Substitutions in a nanobody designed against LolA

The target is the outer membrane lipoprotein carrier protein LolA from Gammaproteobacteria.

Target sequence: MNRYLLFFLLLLSSASYAELTFKQLDNVSEAPEQLSGHFTQEKYLSALDTSLISTGLFYYHQGQMLQWKTLKPIQNELVMTPSAIINKQGDQELLRLDTNSNPIAGILSEIFFSALAAEWNNLAMYFELSGEINGKNWYAKLLPTDRTMAQVISLVELKGDTLLRELIFHEKSGDRTTIRFDRLNQ

Starting nanobody, with each chain numbered sequentially: QVQLVESGGGLVQAGGSLRLSCAASGFTFGIFLMAWFRRAPGKEREFVAAITTSDGTTFYTDSVKGRFTISRDHAKNTVSLQMNSLRPEDTAVYYCAALDFFRGPFLWKWYWGQGTRVTVSA

All structures and effects on binding described here are computed rather than measured.

The first variant combines F29I in CDR1 with W108T in CDR3 and ranks higher than the starting nanobody. W108 lies against LolA Q41, K43 and L52, whereas the small, polar threonine hydrogen bonds to LolA E171 and D175. I29 gives up the phenylalanine's contacts with target L78 and L95 and only grazes N87. The new hydrogen bonds may outweigh the lost packing, although neither substitution is tested alone. This variant becomes the parent sequence.

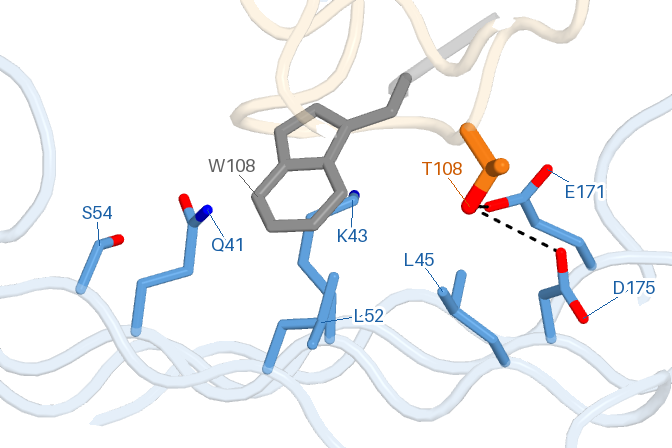
W108T among LolA Q41, K43, L52, E171 and D175, with the old side chain gray, the new one orange and target residues blue. Throughout, dashed lines are the polar contacts of just the one model drawn; some don't hold up in repeat predictions, and the text doesn't count them.

F27E with A50Y gives a far poorer predicted binder. Glutamate abandons the hydrophobic contact between F27 and LolA L94 and L95. In CDR2, Y50 reaches target L48, while the nanobody's F59 loses both L48 and T50, suggesting that the tyrosine displaces a useful neighbor. Either change could be responsible.

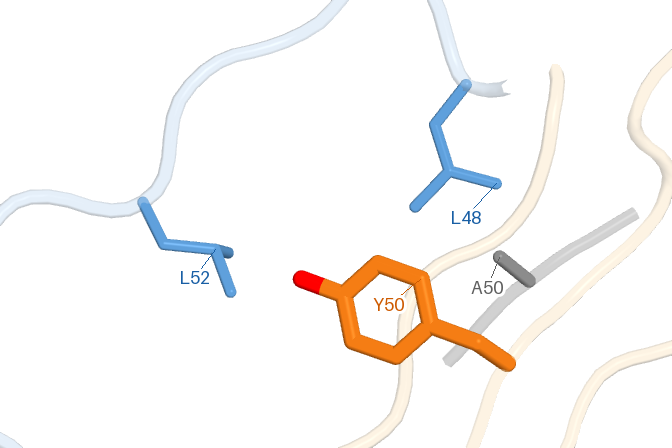
A50Y beside LolA L48 and L52.

On its own, F102S in CDR3 ranks lower. The ring rests against LolA N76, whereas serine only brushes L97. Nanobody F32 and F59 also lose contact with target P73 and L48, respectively, so the cost in this background may reflect a shift across several loops.

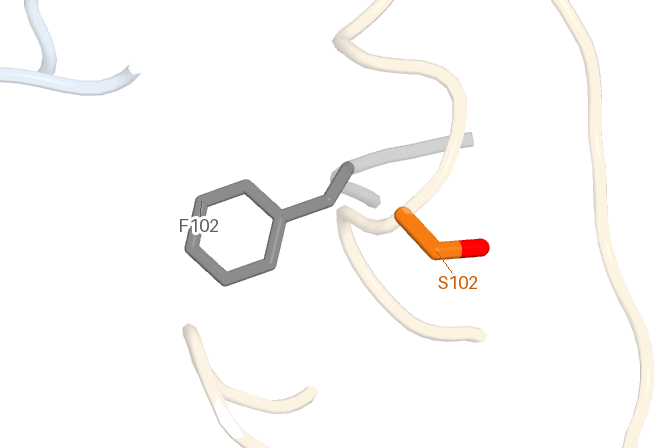
F102S, with the old binder laid onto the new pose.

The CDR2 substitution S54F yields a better predicted binder. Both side chains meet P73 and I74 in a LolA loop, but phenylalanine probably covers these nonpolar residues more fully than a small hydroxyl side chain can. F54 joins the parent sequence.

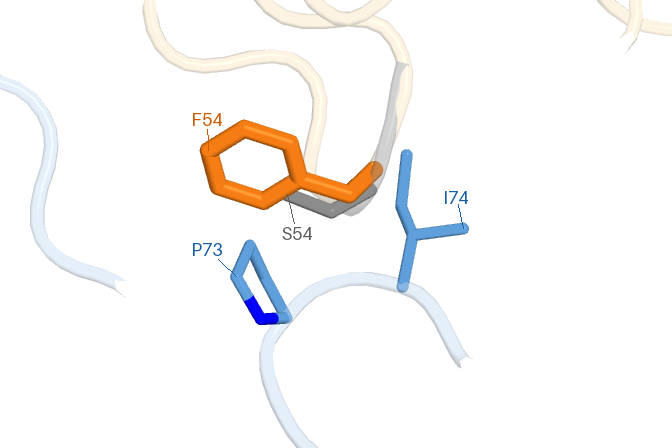
Nanobody S54F beside LolA P73 and I74.

A variant carrying F32W, A50R, F54Y and F101L ranks far lower. Position 32 moves from LolA L52 to LolA S54, P73 and I74, sharing the last two with the nanobody's Y54, and L101 meets target K43. R50 contacts target T50, which F59 loses. Crowding and a new charge near a hydrophobic patch are plausible costs, but the four effects cannot be separated.

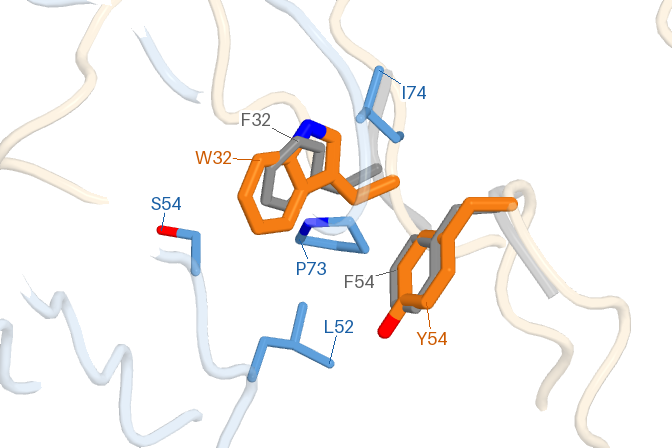
F32W and F54Y near LolA L52, S54, P73 and I74.

With F59S in CDR2, the nanobody is a poorer predicted binder. The phenylalanine spans LolA L48 and T50, while serine finds no lasting partner. Nanobody L33 picks up contact with L48, apparently without making up for the missing ring.

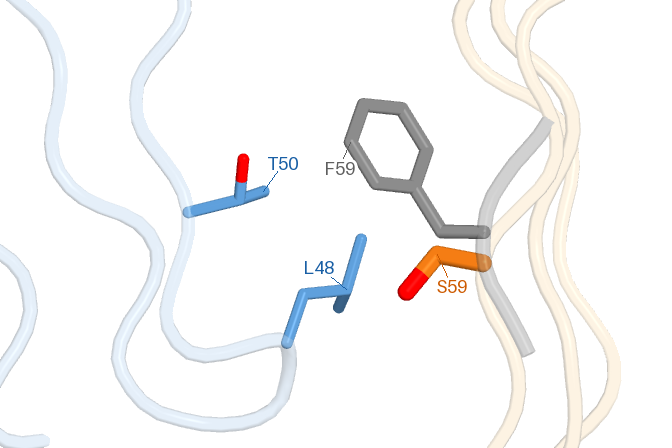
F59S beside LolA L48 and T50.

Together, I29L, L33D, T53R and L99T rank far lower. In the parent sequence, L99 sits against LolA L45, and L33 lies at the edge of target L45, L48 and L52. Charged or polar groups may suit these leucines poorly, but the variant cannot be placed reliably on the target, so no new contacts are available to explain the result.

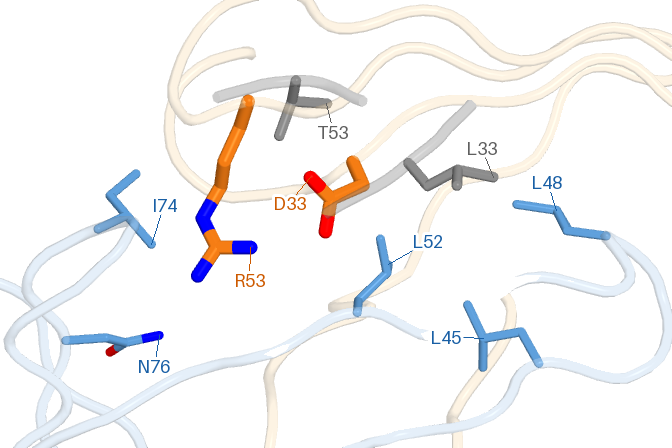
T53R and L33D with LolA L45, L48, L52, I74 and N76.

Pairing F27I with T108V leaves the ranking essentially unchanged. Position 27 trades LolA L94 for L95. Valine lacks threonine's side-chain hydrogen bond to target E171 but keeps the backbone one, and added packing against LolA K43 and L45 may compensate. The parent sequence is retained.

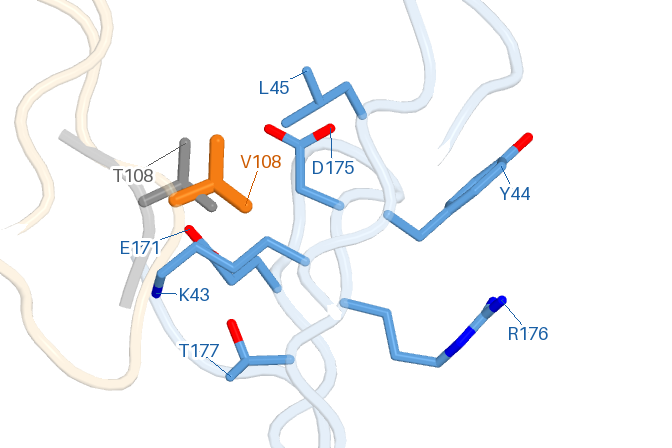
T108V among LolA K43, L45, E171 and D175.

The single CDR3 substitution W110M makes a far poorer predicted binder. Tryptophan covers LolA L45 and L48, whereas methionine scarcely reaches L48. Nanobody F102 and L107 also lose contacts, and T108 loses its backbone hydrogen bond to target E171. The broad indole ring therefore seems both to bury the leucines and to brace CDR3.

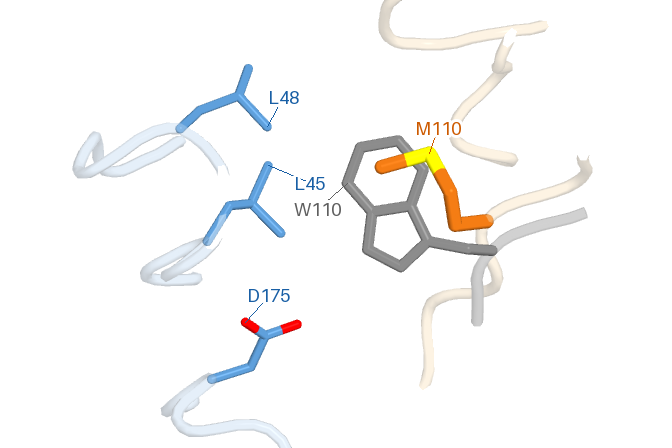
W110M near LolA L45, L48 and D175.

When F54S accompanies T108Y, the variant ranks far lower. The serine keeps LolA P73 but loses I74. Y108 hydrogen bonds to target Q41 and lies along K43, giving up E171 and D175. Reversing the favorable S54F probably accounts for part of the drop, and the tyrosine's share is uncertain.

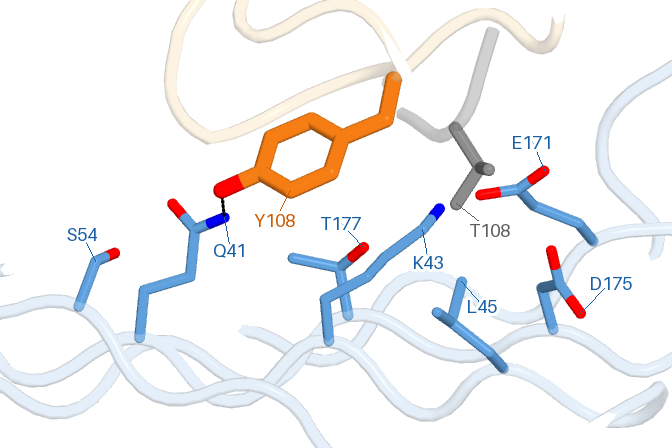
T108Y among LolA Q41, K43, E171 and D175.

I29Q ranks about level with the parent sequence and is not carried forward. Glutamine makes fuller contact with LolA N87 than isoleucine does, but this pairing of polar side chains brings no evident predicted gain.

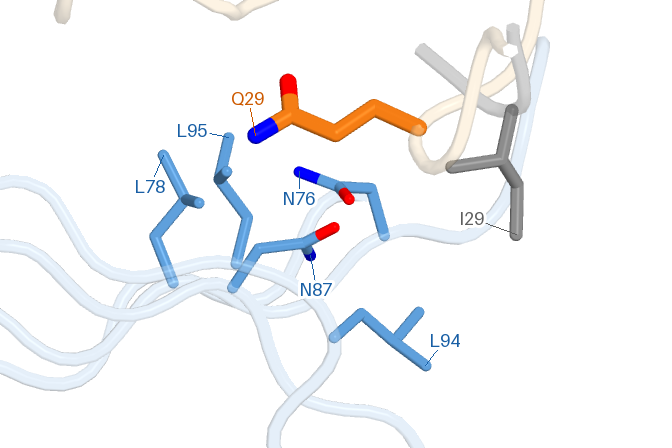
I29Q near LolA N76, L78 and N87.

F101S in CDR3 is neither a better nor a poorer predicted binder, and is also set aside. A marginal contact with LolA N76 becomes a backbone hydrogen bond, suggesting that the ring is dispensable in this pose.

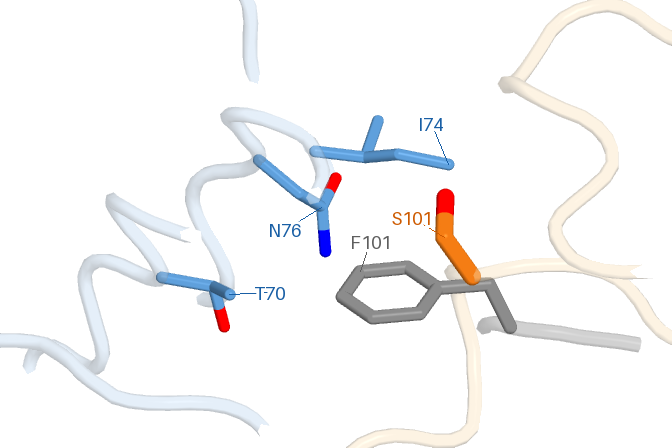
F101S beside LolA T70, I74 and N76.

Combining F54S, F101S, G104Y and T108W changes the ranking little. Y104 replaces glycine's backbone hydrogen bond to LolA K43 with hydrophobic contacts to LolA L97, I104, A105 and L108. W108 leaves the acidic pair for target Q41, K43, L52 and S54, while S101 makes only faint contact. The added packing may offset the loss of LolA I74 at nanobody position 54. None of the four is retained.

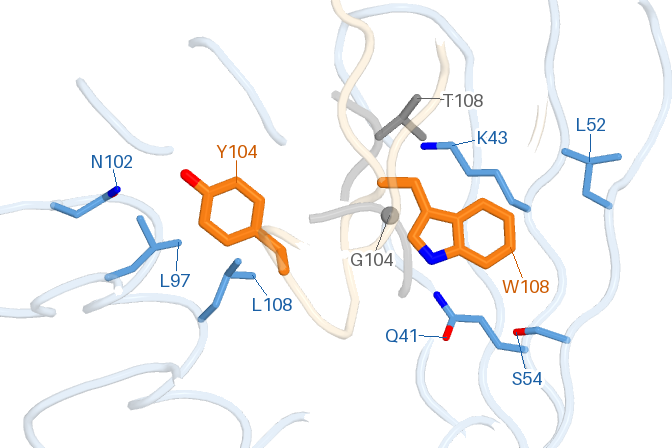
T108W and G104Y with LolA Q41, K43, L52, L97 and L108.

The variant with F27G and T108N ranks about the same as the parent sequence, which stays in place. Glycine loses contact with LolA L94. Asparagine keeps the backbone bond to target E171 and hydrogen bonds to K43 and D175, while nanobody W110 exchanges its L48 contact for a hydrogen bond to D175. Either F27 contributes little or the polar gains mask its loss.

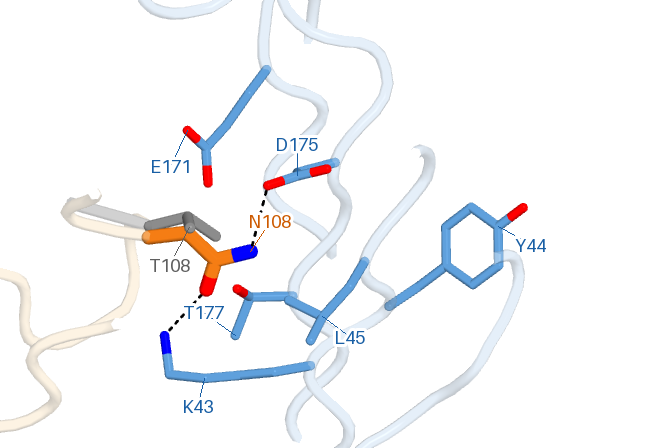
T108N among LolA K43, E171 and D175.

Introduced together, I29F, F32V, F102S and T108W rank higher. F29 now lies along LolA I74, Q75 and N76, and position 32 shifts from target L52 to I74. S102 replaces the ring's contacts with target L78, N87, L95 and L97 with a backbone hydrogen bond to N87. W108 leaves E171 and D175 for LolA Q41, K43 and L52, and hydrogen bonds to Q41, as does the backbone of nanobody F106. F102S alone ranks lower in an earlier background, and I29F and T108W undo the first variant, so the gain probably reflects a joint rearrangement of the loops. All four enter the parent sequence.

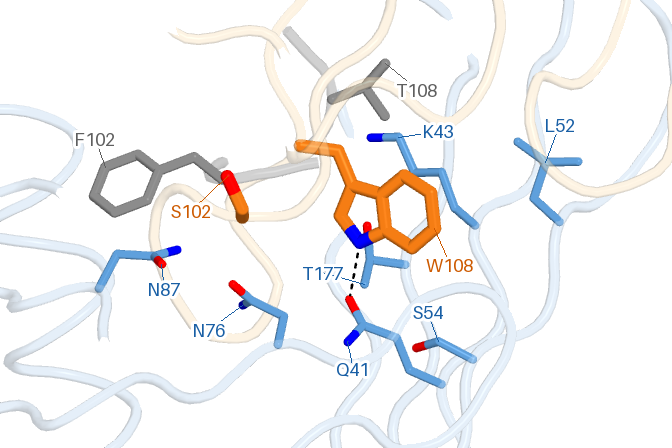
T108W and F102S with LolA Q41, K43, L52 and N87.

F27L with G104L gives a comparable predicted binder and is not adopted. L27 only skims LolA L95, where phenylalanine covers both L94 and L95. L104 gains target A105, while nanobody P105 trades target W68 and F112 for I85. The gains and losses appear to cancel.

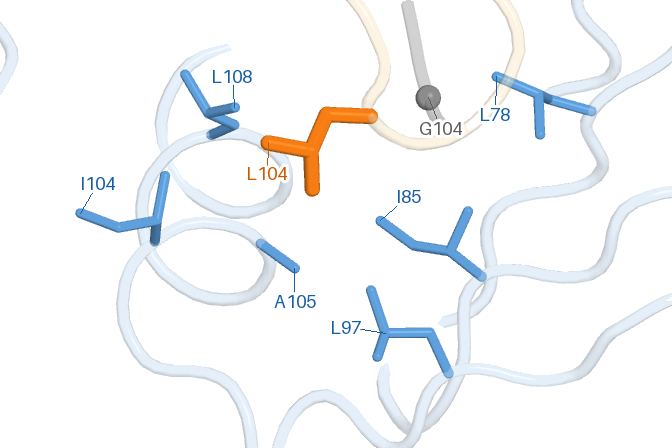
G104L near LolA L78, I85 and A105.

The best design overall differs from the start by F32V, S54F and F102S. It ranks far higher than the starting nanobody, and its interface is predicted with confidence.

Final sequence: QVQLVESGGGLVQAGGSLRLSCAASGFTFGIVLMAWFRRAPGKEREFVAAITTFDGTTFYTDSVKGRFTISRDHAKNTVSLQMNSLRPEDTAVYYCAALDFSRGPFLWKWYWGQGTRVTVSA

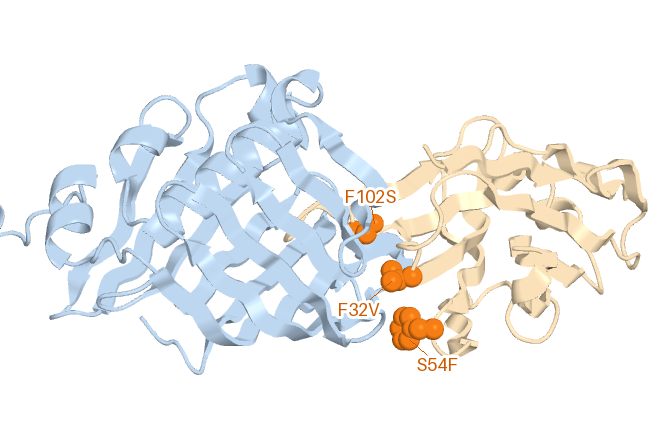
The final complex, with LolA pale blue, the nanobody pale orange and the side chains that differ from the start as orange spheres.

The predictions favor a largely hydrophobic interface centered on CDR3. Nanobody P105, F106 and L107 lie against a surface that includes LolA W68, M80, L108, F112 and F169, although none of the three is varied. Single substitutions give the clearest support for aromatic side chains at three nanobody positions: W110 near target L45, F59 on target L48 and T50, and F54 on target P73. Position 108 accepts either a small residue directed toward LolA E171 and D175 or a tryptophan against Q41, K43 and L52. Position 102 favors phenylalanine over serine when changed alone, yet serine is accommodated alongside F29, V32, F54 and W108. Positions 27, 29, 101 and 104 are comparatively tolerant.

The predictions disfavor removing the rings at positions 54, 59 and 110. More tentatively, because the evidence comes from combined substitutions, they also disfavor bulky residues at position 50 and charged or polar residues facing LolA's leucines from positions 27, 33 and 99.